# Substitutions in a helical minibinder against a putative secreted protein from Burkholderiales

The binder covers a surface built mostly from loops of its target, a putative secreted protein from Burkholderiales. Leucines and a tryptophan offer hydrophobic packing, while exposed backbone, asparagines and aspartates offer polar partners.

Target sequence: MKKMLKTALATAALAGMGLAQAAVITFDGLADSPFATGMPLLGHDDEFYQAGYWLAPFSNQAGATAGDLVGAIVDGSDLANTCWSVACPTNNSSKFFTALNDGAFAMGALSGQGFKLDSFQASFVGAGGEVFPSTTLLLRIQGAKVGGGSLTAQFNLPGQSGGVFSFQNYATSGAFASQLFTNVIFYGLACNAQGSCSAFSSDKGQFALDNIAVTAVPEPSSWLMMGLGLAAFGAFARRRNAA

Starting binder sequence: SKIEEYLEIIELLLKDIKELEEKLEELIKEFKEAVENGEDIDTIIKIYEEIKDTILAIKNKTNSLDWAIFFLEKELQ

Predicted complex (target, then binder):
């Protein structure tokens, strides 16, 4: 009775007091997907769920279909059987997400709550047989703000060192770190030697993600309605941002 | 089953690739005609950009097919 009452009170207190809720997207222990592609392969707009978040890789190509591979859940302890025809990072023995082809990655809270993006692990993923200079590899994150508008953060991903890619730890900072988002989109940019960068142009902007740490804050009812509207805007904005 | 799912994806990709190859052939014909007819440069460039986009889409679907076949083979083992 006291244990069940404490559990019920803790649950009610979290919901009623608006306490921040930390979560980590680990890509481990995922159930079979309800979408046609299924794990471990992820097609365009294949939506899946973890830790109270919806997660979806997508392509900006006109005419992308459910068969278009834009992501995969790779087992870092078995790269030979789960990372085909690309150069995956070699320093993570758990499962991780890899964007493939022109794939980008979107996420948001299922509840419609605003959330902060605190930290994540990321690596570049090389197209087979190509060499990437470390200083030209970029990961960009665009977030749809609670209350309207957007904010962008950018991170340098190391290229090959000793012929391999490696996961690094990243933390958000400044205004981006304190911002509540309705959704965020991760996408890679390929850069030329002149420092000119483009997104969604080929398999040269592929990246991997793991251990995405987020903190959700319960939304007032008006924020929930704005979150639903901003999620729709975020999907529209991801299509515009790809151009 | 996973085998059936991979086969469905492979069938979808093969259909999509066939359609894109037909589109590419039509675009190349359109490009040649635009040049022969002396159409303005902006029209010719627009067709050329569509050709480039179509080639990229074929490349991405071919890579997707390669991955789907690899994973199908793993399921058959």
């Amino acid at each position: 009775m006291k244990k069940m009452l404490k559990t019920a009170l803790a649950t009610a207190a979290l919901a009623g007091m608006g306490l921040a809720q930390a979560a980590v997207i680990t890509f481990d222990g995922l159930a079979d997907s309800p979408f046609a592609t299924g794990m471990p392969l992820l097609g365009h707009d294949d939506e899946f769920y973890q830790a109270g978040y919806w997660l979806a890789p997508f392509s900006n190509q006109a005419g992308a279909t459910a068969g278009d591979l834009v992501g995969a859940i790779v087992d870092g302890s078995d790269l030979a059987n789960t990372c085909w025809s690309v150069a995956c990072p070699t320093n993570n023995s758990s499962k991780f997400f890899t964007a493939l082809n022109d794939g980008a990655f979107a996420m948001g809270a299922l509840s419609g709550q605003g959330f902060k993006l605190d930290s994540f692990q990321a690596s570049f993923v090389g197209a087979g047989g190509e060499v990437f200079p470390s200083t030209t590899l970029l990961l960009r994150i665009q977030g749809a703000k609670v209350g309207g508008g957007s904010l962008t953060a950018q991170f340098n991903l190391p290229g090959q060192s000793g012929g391999v890619f490696s996961f690094q730890n990243y933390a958000t900072s400044g205004a981006f770190a304190s911002q509540l988002f309705t959704n965020v989109i991760f996408y890679g940019l390929a850069c030329n030697a002149q420092g000119s960068c483009s997104a969604f142009s080929s398999d040269k902007g592929q990246f991997a993600l793991d251990n995405i740490a987020v903190t959700a804050v319960p939304e007032p009812s008006s924020w929930l309605m704005m979150g639903l509207g901003l999620a729709a805007f975020g999907a529209f904005a991801r299509r515009r941002n790809a151009a | 089953s996973k085998i059936e799912e991979y086969l469905e994806i492979i069938e979808l990709l093969l259909k999509d690739i066939k359609e894109l190859e037909e589109k590419l052939e039509e675009l190349i014909k359109e490009f040649k005609e635009a040049v022969e007819n002396g159409e303005d440069i902006d029209t010719i460039i627009k067709i050329y950009e569509e050709i480039k986009d179509t080639i990229l889409a074929i490349k991405n679907k071919t890579n997707s097919l390669d991955w789907a076949i690899f994973f199908l083979e793993k399921e058959l083992q």

All structures and effects described here come from computation, not experiment. The 77-residue binder meets the target chiefly through its second helix, with support from the first. Each mutant is compared with its parent, the best design at that point.

## N63H

Binder Asn63, in the second helix, hydrogen-bonds to target Asn101. Per the model, N63H probably does not alter affinity. Histidine keeps that bond and adds one to target Ser85, but binder Trp67 loses target Val86, perhaps offsetting the gain. The parent is retained.

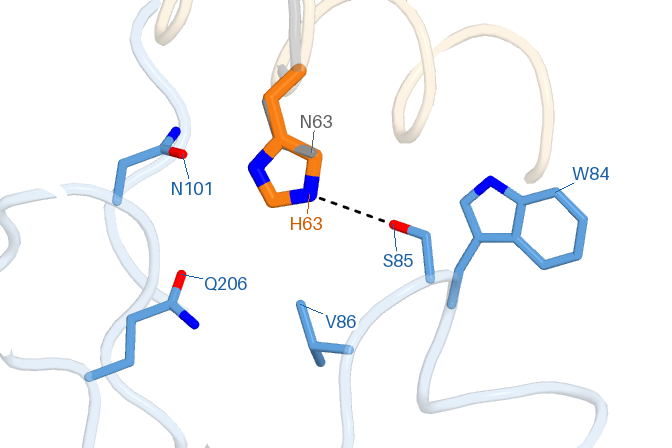
N63H near target Ser85 and Asn101, with the old side chain gray, the new one orange and target residues blue. In every panel, a dashed line is a polar contact in that particular model; the text counts only contacts that most of the models share.

## F71I

Binder Phe71, late in the second helix, rests against target Pro40, Leu41 and Thr82. F71I is predicted to leave binding about as tight. Isoleucine only grazes target Met39 and Leu41, but a new hydrogen bond from binder Asn60 to target Asp102 may compensate. Phe71 stays.

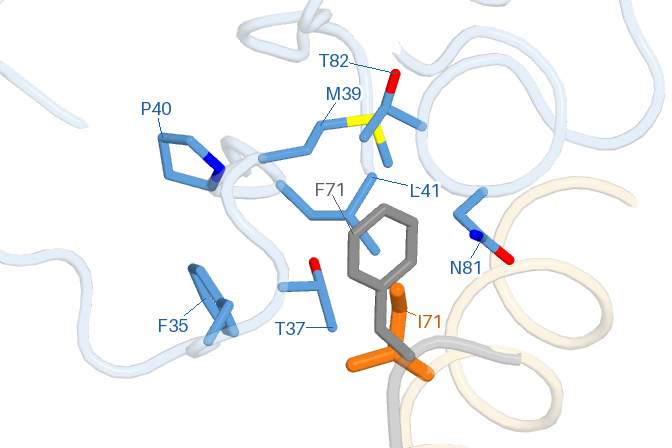
F71I beside target Met39, Pro40, Leu41 and Thr82.

## D53E

Binder Asp53, in the second helix, scarcely reaches target Gln61. The modelled affinity of D53E roughly equals the parent's. Glutamate keeps both the charge and the marginal contact, so the target probably sees little difference. The parent stands.

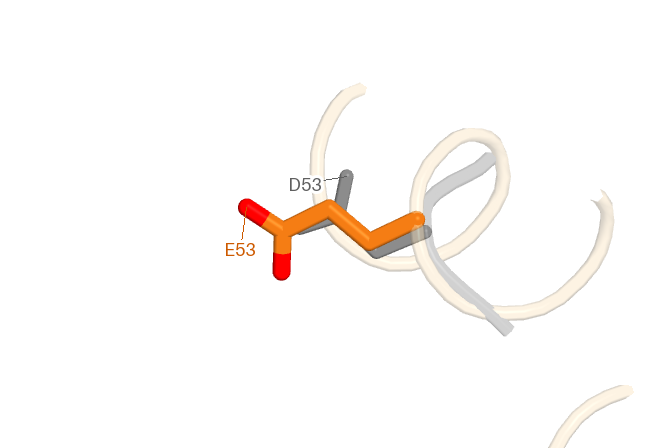
D53E, with no target residue near enough to draw.

## I9Y

Binder Ile9, in the first helix, brushes target Gly67. Mutant I9Y is predicted to be affinity-lowering. Tyrosine contacts target Thr37 and bonds to the Gly67 backbone, but binder Tyr6 and Leu13 lose their packing against target Leu41 and Gly67, respectively. The ring may displace its neighbours, and Ile9 is kept.

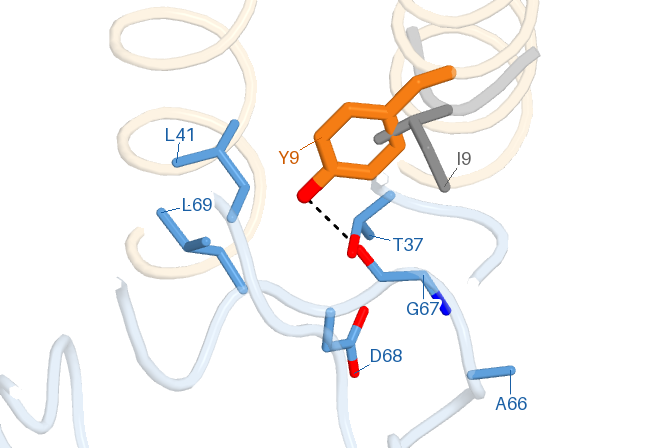
I9Y among target Thr37, Leu41 and Gly67.

## N63T

Threonine replaces binder Asn63, whose amide bonds to target Asn101. Per the model, N63T probably leaves affinity unchanged. Threonine lies against Asn101 without bonding, and binder Ser64 also loses its bond to that residue, suggesting that these bonds are dispensable. Asn63 remains.

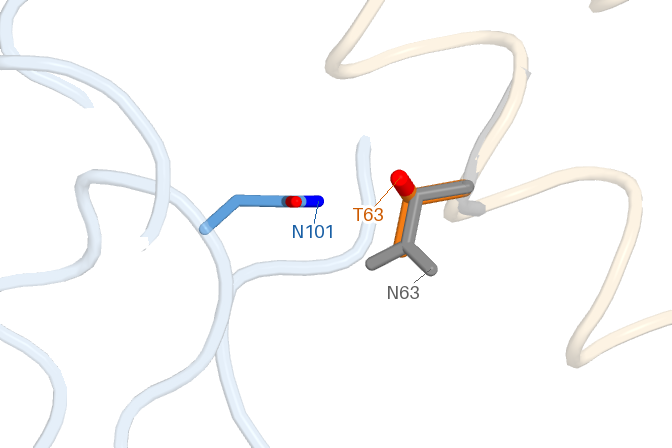
N63T beside target Asn101.

## F70H

Binder Phe70, in the second helix, lies against target Asn81 and Trp84. F70H is expected to make the binder hold the target more tightly. Histidine preserves the Trp84 packing and hydrogen-bonds to the Asn81 backbone, so a polar ring appears to serve both neighbours. This mutant becomes the parent.

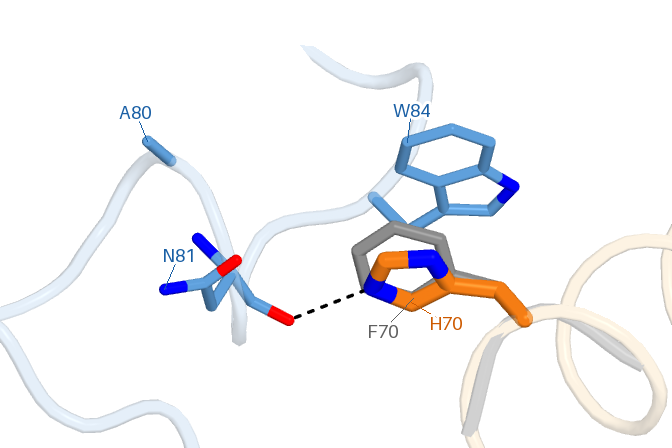
F70H beside target Asn81 and Trp84.

## S64Q

Binder Ser64, central to the interface, hydrogen-bonds to target Asn101 and the Leu69 backbone. The computed affinity of S64Q trails the parent's. Glutamine keeps only the Leu69 bond and presses on target Asp68, while binder Leu13, Asp16 and Asn60 lose contacts. The site probably lacks room for a long side chain. Ser64 stays.

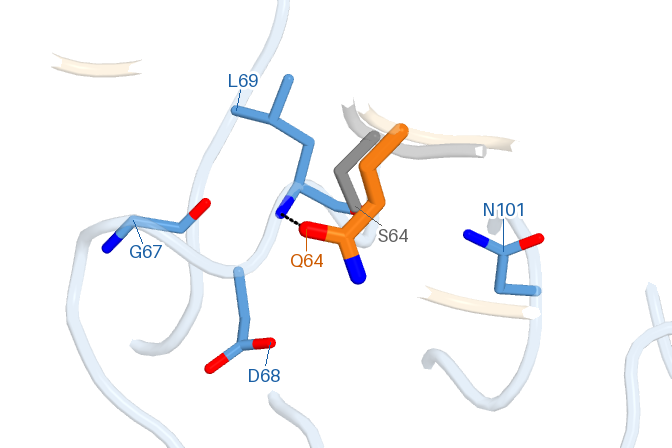
S64Q among target Asp68, Leu69 and Asn101.

## N60G

Binder Asn60, in the second helix, bonds to target Gln61 and meets Asn101 through packing and a backbone hydrogen bond. The model classes N60G as affinity-lowering. Only the backbone bond survives. The missing side chain is the likely cause, although glycine may also weaken the helix. Asn60 is retained.

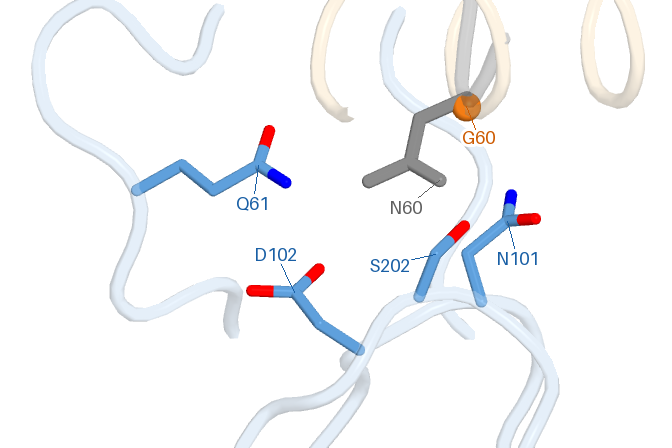
N60G near target Gln61 and Asn101.

## K2Y

Binder Lys2, at the start of the first helix, grazes target Met39. Per the model, K2Y probably has no effect on affinity. Tyrosine lies across target Pro34, Gly38 and Met39 and bonds to the Gly38 backbone. The contacts do not explain why this brings no benefit. The parent stands.

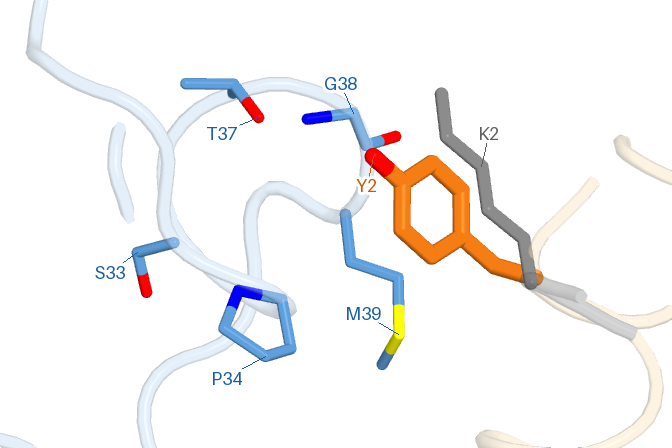
K2Y beside target Pro34, Gly38 and Met39.

## I9E

Glutamate replaces binder Ile9, which lightly touches target Gly67. I9E is predicted to leave binding less tight. The contact stays marginal, but binder Asn60 and Ser64 lose bonds to target Asn101, and binder Leu13 leaves Gly67, as with I9Y. Isoleucine may help position its neighbours, and it is kept.

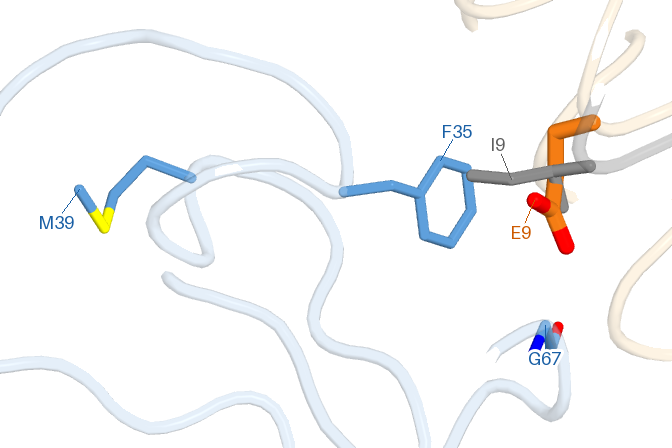
I9E near target Phe35, Met39 and Gly67.

## L12M

Binder Leu12, in the first helix, sits against target Ala66. The modelled affinity of L12M about matches the parent's. Methionine covers the same alanine, suggesting that either hydrophobic side chain suffices. Leu12 remains.

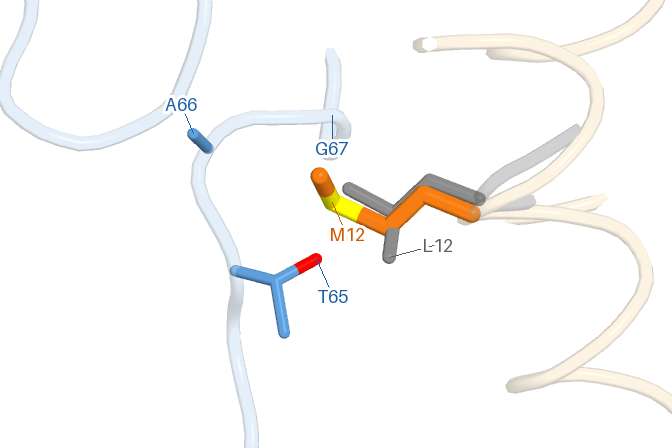
L12M beside target Thr65, Ala66 and Gly67.

## D66Y

Binder Asp66, in the second helix, touches and hydrogen-bonds to target Trp84. Mutant D66Y is computed to be affinity-lowering. Tyrosine keeps the packing but not the bond, and binder Trp67 loses its own bond to the Trp84 backbone. A larger ring apparently cannot replace these polar links. Asp66 stays.

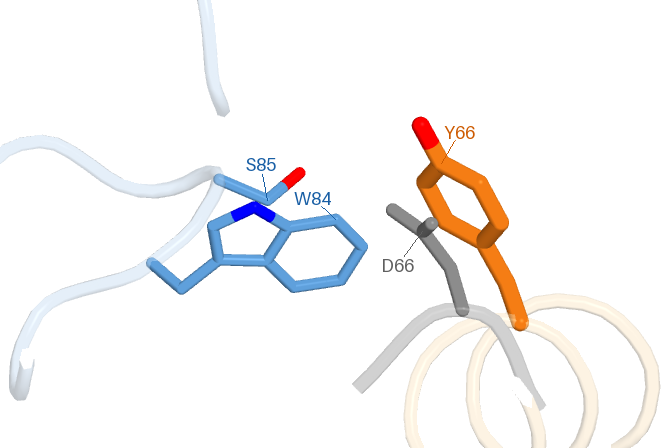
D66Y beside target Trp84 and Ser85.

## K61V

Binder Lys61, in the second helix, forms a salt bridge with target Asp68. Per the model, K61V probably lowers affinity sharply. The mutant cannot be placed reliably on the target, so its contacts are unknown. Valine cannot pair with Asp68, and may leave that residue's repulsion of binder Asp16 unbalanced. Lys61 is retained.

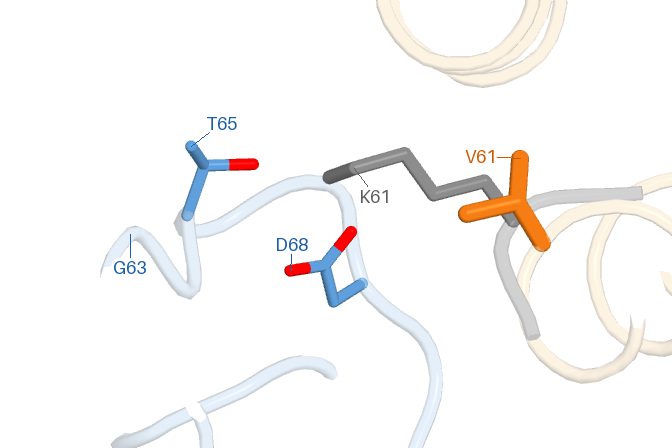
K61V near target Gly63, Thr65 and Asp68.

## E5K

Binder Glu5, early in the first helix, just reaches target Thr37. E5K is expected to tighten binding. Lysine rests against target Phe35, and binder Lys2, Ile9 and Leu12 gain contacts, although binder Trp67 loses some packing. The first helix may settle better against the target loops. E5K is carried forward.

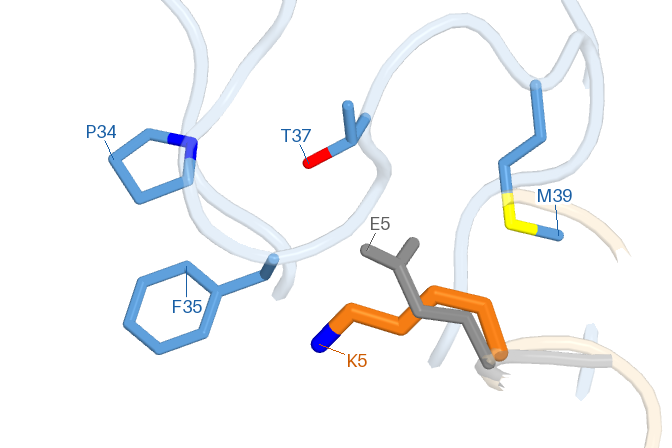
E5K beside target Phe35 and Thr37.

## D16N

Binder Asp16, in the first helix, bonds to target Thr65 near the like-charged Asp68. The predicted affinity of D16N falls below the parent's. Asparagine keeps the bond and removes the repulsion, yet binder Ile9, Leu12 and Leu13 lose packing. The charge may help position this helix. Asp16 stays.

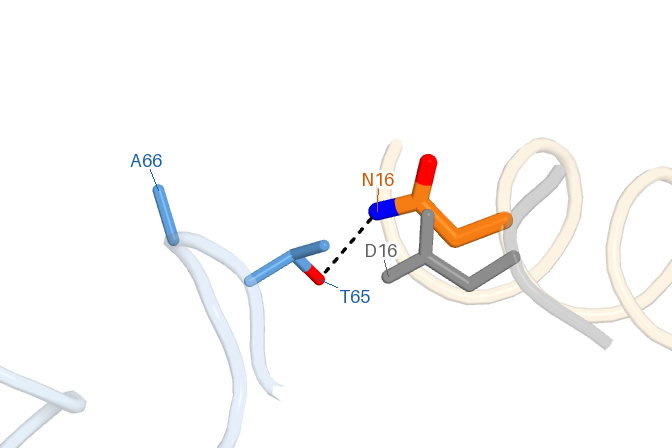
D16N beside target Thr65 and Ala66.

## A68Y

Binder Ala68, in the second helix, hardly reaches target Leu41 and Leu69. The model classes A68Y as affinity-enhancing. Tyrosine packs against both leucines, probably filling space that alanine leaves empty, while binder Tyr6 gains a bond to the backbone of target Gly38. This mutant becomes the parent.

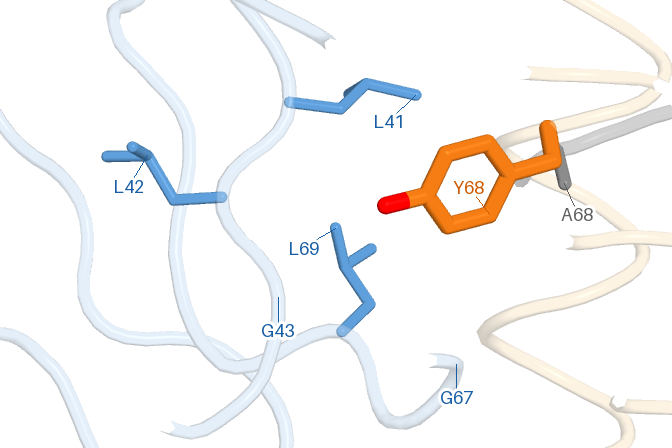
A68Y beside target Leu41 and Leu69.

## T43I

Binder Thr43, in the second helix, makes no lasting target contact. Per the model, T43I probably does not change affinity. Isoleucine likewise stays clear of the target, which likely explains the result. The parent stands.

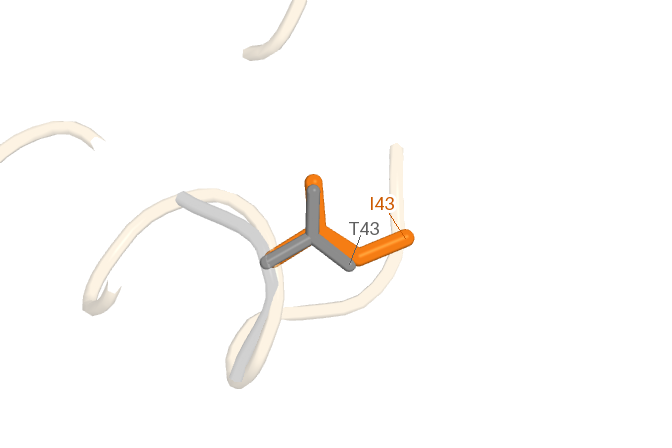
T43I, with no target residue close enough to show.

## D16E

Glutamate replaces binder Asp16, which bonds to target Thr65 near Asp68. D16E is predicted to leave binding about as tight. Glutamate keeps the bond and adds packing against Thr65. Together with D16N, this suggests that charge matters more here than length. Asp16 is retained.

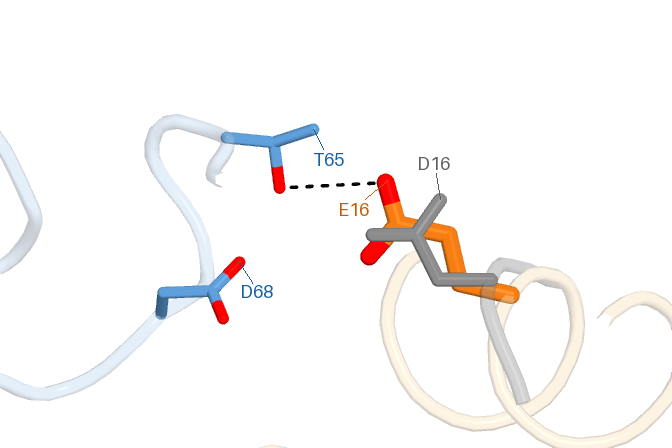
D16E beside target Thr65 and Asp68.

## E5K+A68Y+F70H

The best design overall is E5K+A68Y+F70H. Its interface is modelled with confidence, and its predicted affinity far exceeds that of the starting binder.

Final binder sequence: SKIEKYLEIIELLLKDIKELEEKLEELIKEFKEAVENGEDIDTIIKIYEEIKDTILAIKNKTNSLDWYIHFLEKELQ

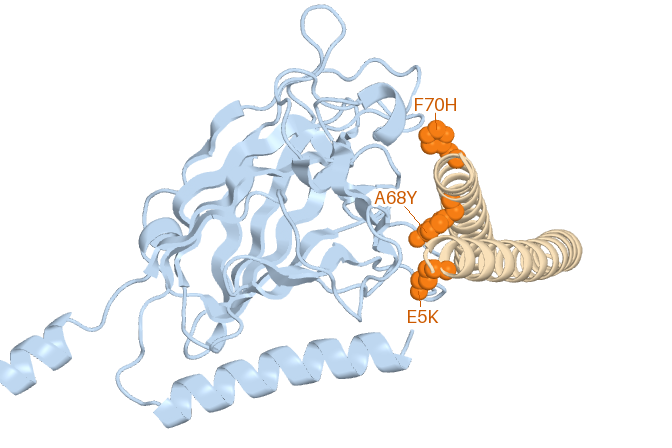
The final complex, with the target pale blue, the binder pale orange and the side chains of E5K+A68Y+F70H as orange spheres.

The predictions favor a second helix that matches the target's polar groups. Binder Lys61, paired with target Asp68, is the costliest loss tested. Binder Asn60 supplies an amide near target Gln61 and Asn101, and the small binder Ser64 fits against target Leu69. Binder Asp66 and His70 hydrogen-bond to target Trp84 and Asn81, respectively. Binder Lys59 also pairs with target Asp203, but is untested.

Aromatic bulk is favored at binder position 68, against target Leu41 and Leu69. The neighbouring binder Trp67 makes broad hydrophobic contact, though it too is untested, while binder positions 63 and 71 tolerate the alternatives tried. In the first helix, the predictions favor lysine at position 5, isoleucine at 9, a hydrophobic residue at 12 and an acid at 16.

They disfavor removing the charge at binder position 61, removing the side chain at 60, or adding bulk at 9, 64 or 66. Every mutant modelled as losing the contact between binder Leu13 and target Gly67 has lower predicted affinity, so a new contact is best judged alongside those it displaces.